The starting design is a helical minibinder of 86 residues, and the model finds no reliable way to seat it on its target, a mannose-6-phosphate isomerase type II C-terminal domain-containing protein from a viral metagenome. None of these binders has been made or tested, so every structure and binding effect is a prediction.

Target sequence: MQNDQSPPKFVRPWGWYQNIYEDEHSGYKVKIIHVDVGQRLSLQSHNSRSEHWVVVKGIAEITIGKKTFVCNKDSQHYIPIKEIHRLKNVGYEELEIIETQIGSYLGEDDIVRYEDDYGRR

Starting design: GIQAEGEAEELIKEAKKSDLSESNRISLVFILEMIKAYARKGDRENFDQWKRILENNLEMIEERNPDLSGKAKRLVAKFYKWLRER

The two are predicted to dock like this:
Amino acid sequence: MQNDQSPPKFVRPWGWYQNIYEDEHSGYKVKIIHVDVGQRLSLQSHNSRSEHWVVVKGIAEITIGKKTFVCNKDSQHYIPIKEIHRLKNVGYEELEIIETQIGSYLGEDDIVRYEDDYGRR
Amino acid sequence: GIQAEGEAEELIKEAKKSDLSESNRISLVFILEMIKAYARKGDRENFDQWKRILENNLEMIEERNPDLSGKAKRLVAKFYKWLRER
């Protein structure tokens, strides 16, 4: 058995994420994203990937393009390549999202930030 | 004022027992609570933001429950008018 270690957590000011599956040649990556109460990710876009979000826990305020809406457990959302988006935890507990990334380049440096609570570039 | 706030409370109860999916019920109730709170405070900026959020969420549920969607729109219009008259 014994010691199946969980994937490493990548700590961020708003919470943390884990890479559950990634393969250089597959063209997709799966992450679990955890957002602390009251926190949000940057308003962002990606040039080389689309994203599919499934909310598994908590209540999210989701921005996609010019629309902002509230959703929670069992909702799913498609974010096209280059589409502006943001995830915010507006609930009372940790927000948990499964994110599938699909694209030609899936590096963490493929990000354009438009608004960031933490001053990151 | 008070009459619209009571209508909000009744609509929230109706949403909780509606035929919407559990996810849409929770989202709608959450949004209506935020709208009620900001209307009570007289906070026009945040009220307007949450009004837009409501409109986006209602687009997703209107076919399933047009009556509930219509009631939500009318309630928000009452709060909007009241806020302009304060």

Each mutant is built from, and compared with, the parent sequence, meaning the best design so far. Substitutions are always in the binder.

Q: What happens to binding of the target when the binder carries S23->E and F30->S?

A: Predicted binding deteriorates. Helix 2 gains a negative charge and trades an aromatic ring for a small polar group. Neither parent nor mutant docks convincingly, so no contact explains the decline. The starting design remains the parent.

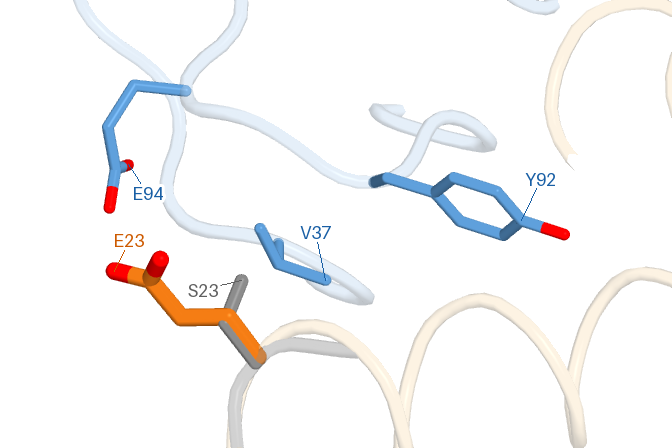
S23->E near target V37, Y92 and E94, with the parent overlaid on the mutant's pose; the old side chain is gray, the new one orange and target residues blue. Here and below, any dashes link polar atoms that lie close in one sampled model; the text goes by what most predictions agree on, which may be fewer bonds.

Q: Could you let me know whether F30->L with W50->F is likely to hurt the interaction?

A: Yes, it is predicted to hurt. Position 30 in helix 2 and position 50 in helix 3 stay hydrophobic but shrink, and position 50 loses its hydrogen-bond donor. The placement is still uncertain, and the pair is dropped.

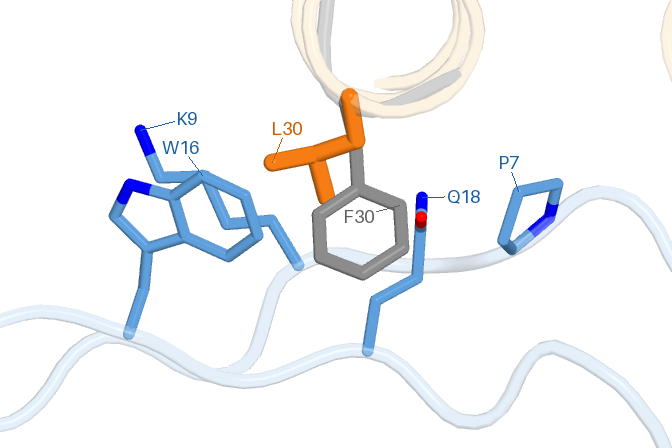
F30->L near target P7, K9, W16 and Q18, with the parent overlaid on the mutant's pose.

Q: In the computational model, do F30->Y and I31->F tighten or loosen the complex?

A: They loosen the modelled complex. These neighbors in helix 2 gain a hydroxyl and an aromatic ring, respectively, but the added bulk brings no settled interface. The parent stays.

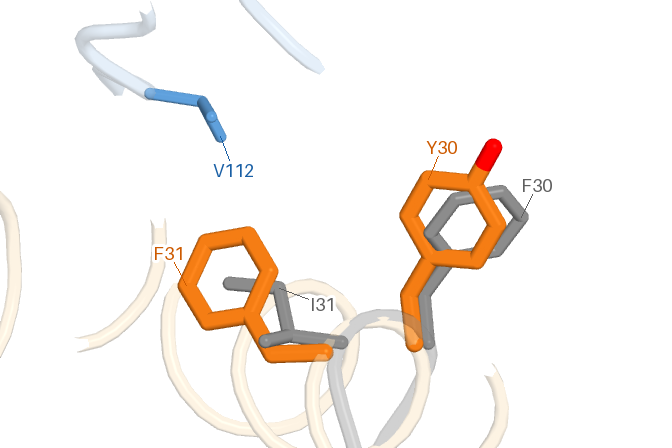
F30->Y and I31->F near target V112, with the parent overlaid on the mutant's pose.

Q: Should I expect I26->S and F30->L to leave binding intact, or change it?

A: Expect a change for the worse. The positions lie about a turn apart, so both substitutions trim hydrophobic surface from one face of helix 2. That could leave less to bury against the target, though there is no dependable pose to confirm it. Neither is kept.

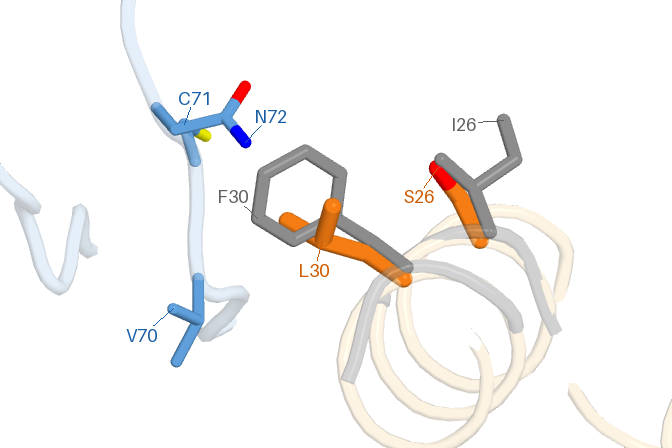
I26->S and F30->L near target V70, C71 and N72, with the parent overlaid on the mutant's pose.

Q: What happens to binding when the binder carries S23->E and I53->E?

A: Binding is predicted to weaken. Helices 2 and 3 each gain a carboxylate, the latter in place of a hydrophobic side chain. Charges are costly to bury without a partner, but the docking is too uncertain to show whether that applies. The parent is unchanged.

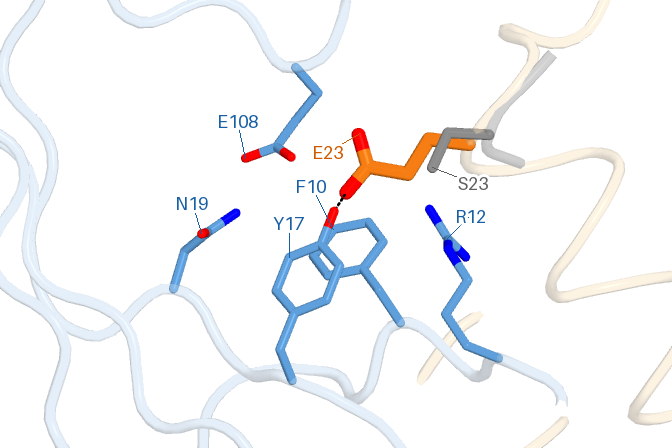
S23->E near target F10, R12, Y17, N19 and E108, with the parent overlaid on the mutant's pose.

Q: Is S23->D with M60->L likely to hurt the interaction?

A: Yes, the model expects it to. Helix 2 takes a shorter acid this time, while a flexible methionine in helix 3 becomes a branched leucine. No trustworthy contacts emerge, and the mutant is set aside.

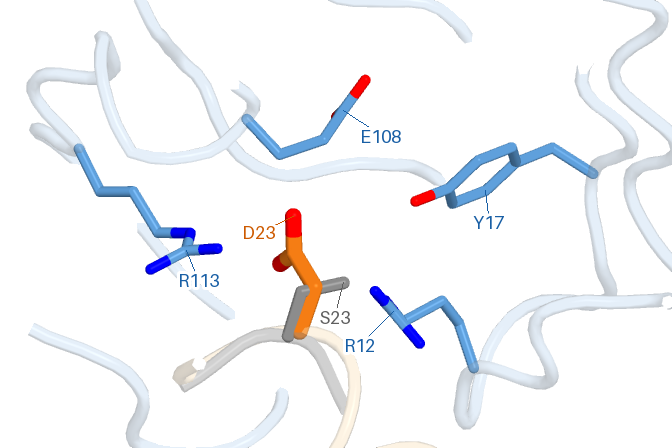
S23->D near target R12, Y17, E108 and R113, with the parent overlaid on the mutant's pose.

Q: In the model, do S23->D and N57->E tighten or loosen the complex?

A: The computed complex loosens. Both swap a neutral polar group for an acid, and position 57 in helix 3 loses an amide that can donate hydrogen bonds. The binder still has no definite seat, so the cause is open. The parent stands.

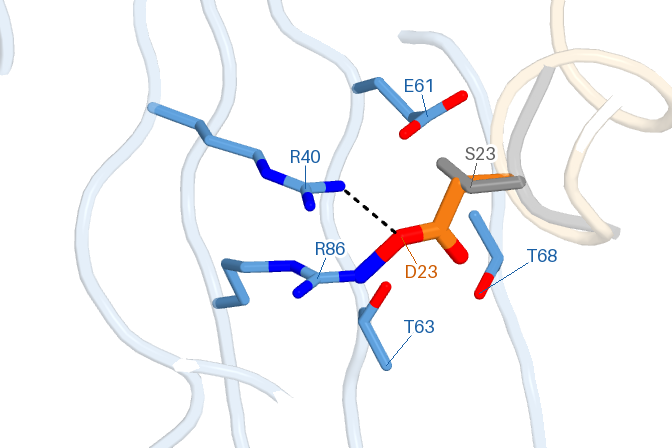
S23->D near target R40, E61, T63, T68 and R86, with the parent overlaid on the mutant's pose.

Q: Should I expect S27->F and M60->W to leave binding intact, or change it?

A: They change it for the worse in the prediction. Large aromatic side chains arrive on helices 2 and 3. Such rings can anchor an interface if they find room, but here no reliable docking results, and both are discarded.

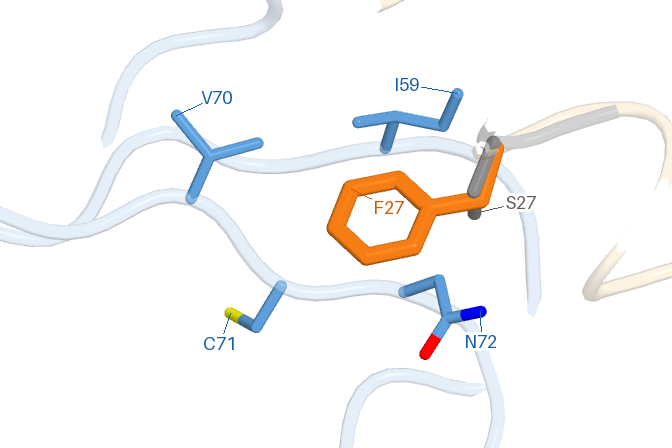
S27->F near target I59, V70, C71 and N72, with the parent overlaid on the mutant's pose.

Q: What happens to binding when the binder carries S23->T and F30->N?

A: Computed binding deteriorates. In helix 2, threonine keeps a hydroxyl and adds a methyl, while asparagine replaces a hydrophobic ring with a polar amide. The second is the bigger chemical change, but the unsettled pose cannot assign blame. The parent is retained.

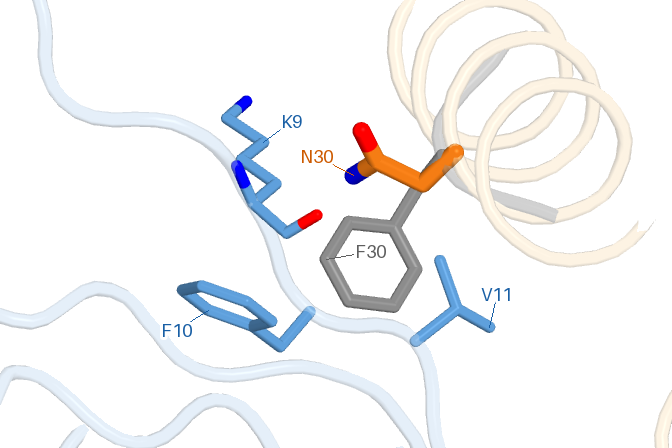
F30->N near target K9, F10 and V11, with the parent overlaid on the mutant's pose.

Q: Could you tell me whether S23->D with M60->V is likely to hurt the interaction?

A: Yes, predicted binding suffers. The acid on helix 2 now comes with a short valine, which suits a helix less well than methionine. Again the placement is unreliable and the mutant is dropped. Acids at position 23 have fared poorly with each partner, though never tried alone.

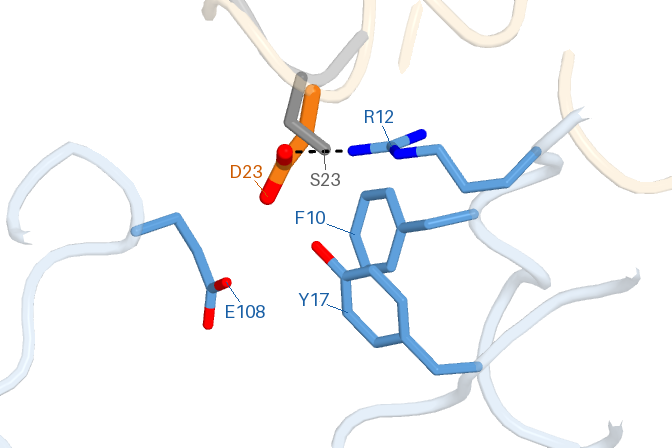
S23->D near target F10, R12, Y17 and E108, with the parent overlaid on the mutant's pose.

Q: In the model, do I26->N and I53->Q tighten or loosen the complex?

A: They loosen the predicted complex. An isoleucine on each of helices 2 and 3 becomes a polar amide. Lost hydrophobic surface is a possible cause, with no firm contacts to check it against. The starting design is still the parent.

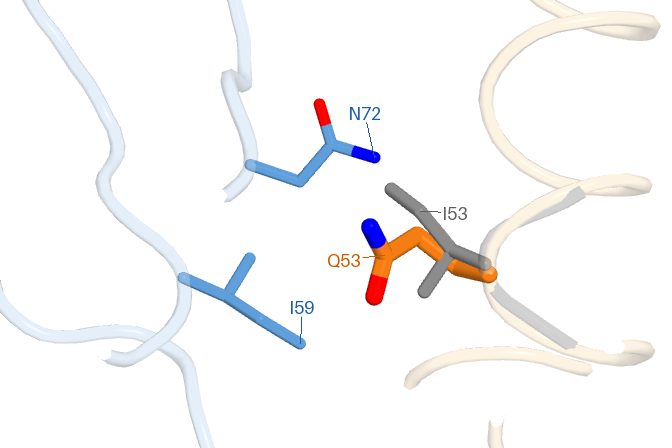
I53->Q near target I59 and N72, with the parent overlaid on the mutant's pose.

Q: Should I expect W50->Y and N56->D to leave binding intact, or change it?

A: Expect a large change for the better. The binder now takes a well-defined pose, with both new residues of helix 3 against the target's strands. Y50 hydrogen-bonds to target E61 and rests against E61 and V70. D56 lies against target K67 and F69 and hydrogen-bonds to the backbone of T68.

Tyrosine plausibly suits this spot because it combines a ring for packing with a hydroxyl for the nearby acid. The phenylalanine tried earlier lacks that hydroxyl, although it came with F30->L. These substitutions also arrive together, so neither can take sole credit. Both are carried forward in the new parent sequence.

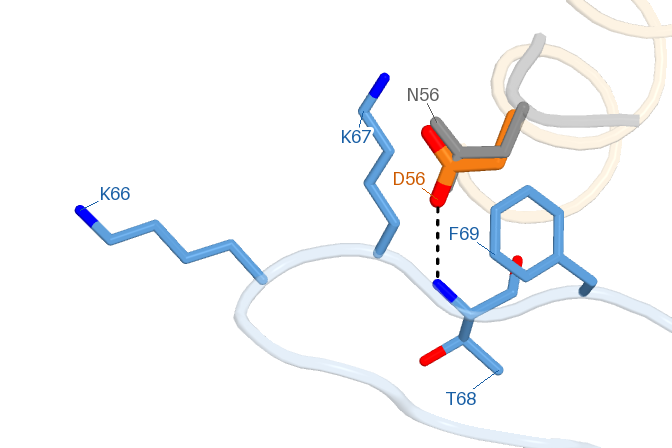
N56->D with target K66, K67, T68 and F69.

Q: What happens to binding when the binder carries S23->Q and E59->W?

A: Predicted binding deteriorates sharply, and the defined pose is lost. In the parent, S23 of helix 2 hydrogen-bonds to target loop residue N72 through both backbone and side chain, while E59 of helix 3 forms a salt bridge with target K67. Glutamine may be too long to reproduce serine's close fit, and tryptophan cannot supply the negative charge. Either could be responsible, and neither is kept.

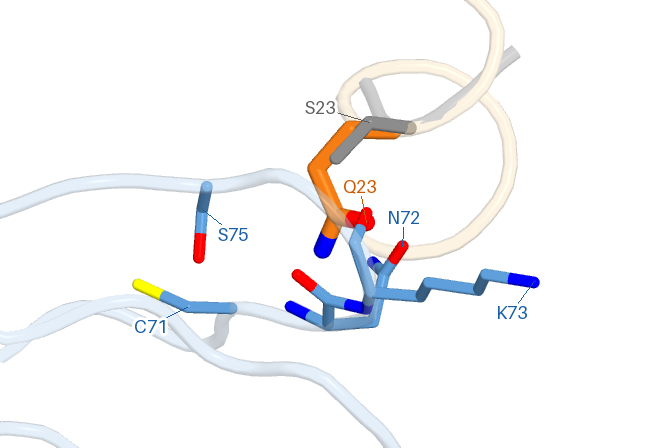
S23->Q near target C71, N72, K73 and S75, with the mutant overlaid on the parent's pose.

Q: Is I26->L with F30->M likely to hurt the interaction?

A: Yes, it is predicted to hurt badly, leaving no reliable docking. In the parent's helix 2, I26 leans on target N72, and F30 covers a hydrophobic patch formed by target I59, V70, V90 and Y92. Both replacements are still hydrophobic, which suggests that shape matters here: a flexible methionine may not fill the patch as a flat ring does, and leucine branches differently from isoleucine. The parent stays.

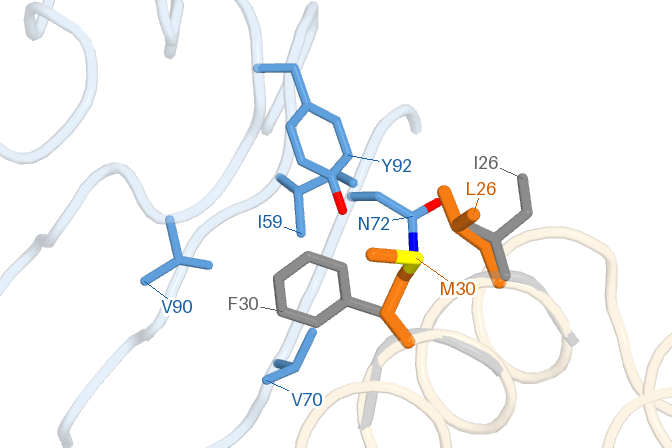
I26->L and F30->M near target I59, V70, N72, V90 and Y92, with the mutant overlaid on the parent's pose.

Q: In the model, do R44->K and D67->N tighten or loosen the complex?

A: They tighten the modelled complex. Binder position 44 in helix 3 keeps its positive charge, and binder position 67 in a loop loses a negative one. Neither touches the target consistently, before or after.

Elsewhere, binder R64 gains a hydrogen bond to the backbone of target Q76, while Y50 loses its packing against target V70 and I53 loses its contact with target E61. This may reflect a small shift in seating, but the contacts do not show how either substitution helps. Both join the parent sequence.

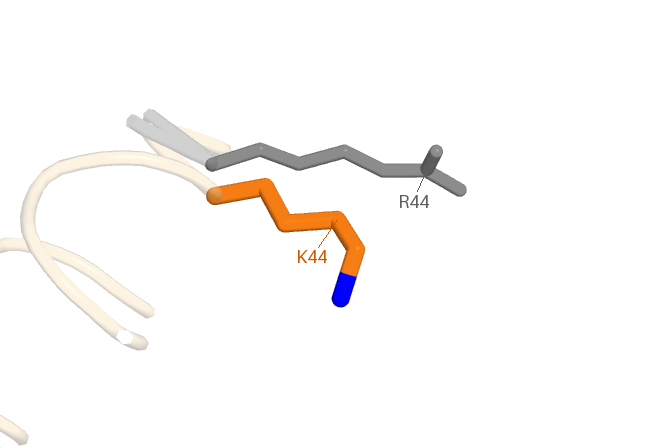
R44->K, with no target residue close enough to be drawn.

Q: Should I expect I53->N and N57->F to leave binding intact, or change it?

A: Expect it to get much worse, with the binder no longer settling into place. Both sit in helix 3. In the parent, I53 packs along target T68, F69 and V70, and N57 touches F69 while hydrogen-bonding to the backbone of V70. The mutant puts a polar group where hydrophobic packing was, and a bulky ring where an amide met the strand's backbone. That reversal probably mismatches the surface, though the two effects cannot be separated. The pair is rejected.

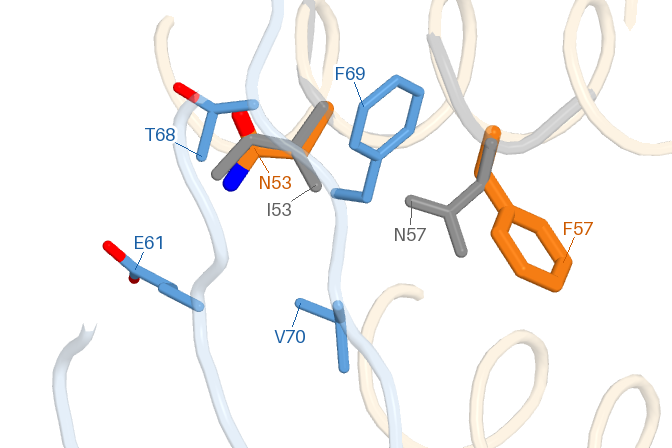
I53->N and N57->F near target E61, T68, F69 and V70, with the mutant overlaid on the parent's pose.

Q: What happens to binding when the binder carries E14->L and D56->N?

A: Predicted binding stays about level. Position 14 in helix 1 makes no lasting target contact in either form. In helix 3, N56 does what D56 did, lying against target K67 and F69 and hydrogen-bonding to the T68 backbone. The negative charge therefore seems dispensable. This hints that Y50 mattered more in the earlier W50->Y and N56->D pair, although the other substitutions now present prevent a clean comparison. The parent keeps E14 and D56.

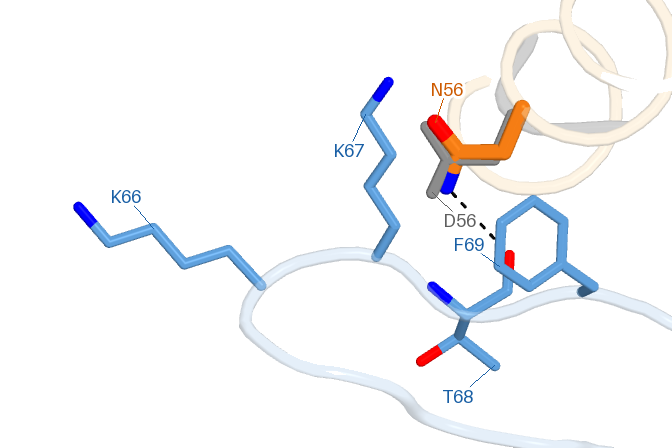
D56->N with target K66, K67, T68 and F69.

Q: Could you let me know whether S27->A with F30->W is likely to hurt the interaction?

A: Yes, the predicted harm is large, although the binder still docks. In helix 2, A27 touches target V70 as serine did, but loses the hydrogen bonds to the V70 backbone and to N72. W30 keeps the contacts with target I59, V70, V90 and Y92 and also reaches G91. On helix 3, M60 loses its packing against target F69, and R64 loses its bond to the Q76 backbone.

The missing hydroxyl may remove an anchor, and the larger ring may nudge the binder out of position. Whatever their shares, touching more of the patch does not rescue this mutant, and it is not kept.

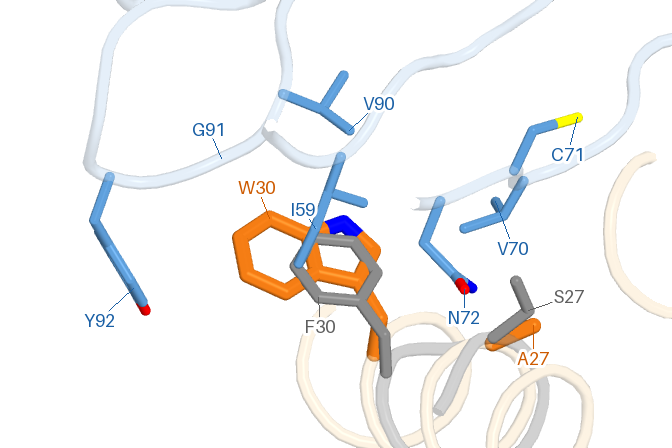
S27->A and F30->W with target I59, V70, C71, N72, V90, G91 and Y92.

The best design overall carries W50->Y, N56->D, R44->K and D67->N. It has a confidently modelled interface and is predicted to bind far better than the starting design.

Final design: GIQAEGEAEELIKEAKKSDLSESNRISLVFILEMIKAYARKGDKENFDQYKRILEDNLEMIEERNPNLSGKAKRLVAKFYKWLRER

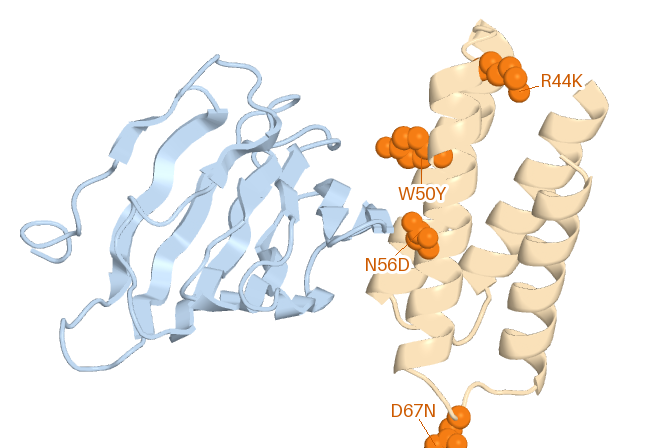
The whole final complex, with the target pale blue, the binder pale orange and side chains that differ from the start shown as orange spheres.

The predictions favor a binder that lays helices 2 and 3 along the target's strand from K67 to C71 and its neighboring loops, combining hydrophobic packing with hydrogen bonds to the backbone.

On helix 2, they favor phenylalanine at position 30 for the target's I59, V70, V90 and Y92 patch, flanked by I26 against N72 and I31 against V70. Small hydroxyl side chains suit positions 23 and 27, where both serines bond to target N72 and S27 also reaches the V70 backbone.

On helix 3, they favor tyrosine at 50 for target E61, isoleucine at 53 along the strand, and a compact amide at 57 for the V70 backbone. Either aspartate or asparagine serves at 56, beside the T68 backbone. An acid at 59 pairs with target K67, methionine at 60 rests on F69, and arginine at 64 bonds to the Q76 backbone and H77. Away from the interface, K44 and N67 are favored together, for reasons that remain unclear.

The predictions argue against replacing F30, even with another hydrophobic residue, enlarging either serine, removing the hydroxyl at 27, making position 26 or 53 polar, or putting bulky rings at 57, 59 or 60. Every substitution was tried as part of a pair, so these cautions are firmer for the combinations than for any single residue.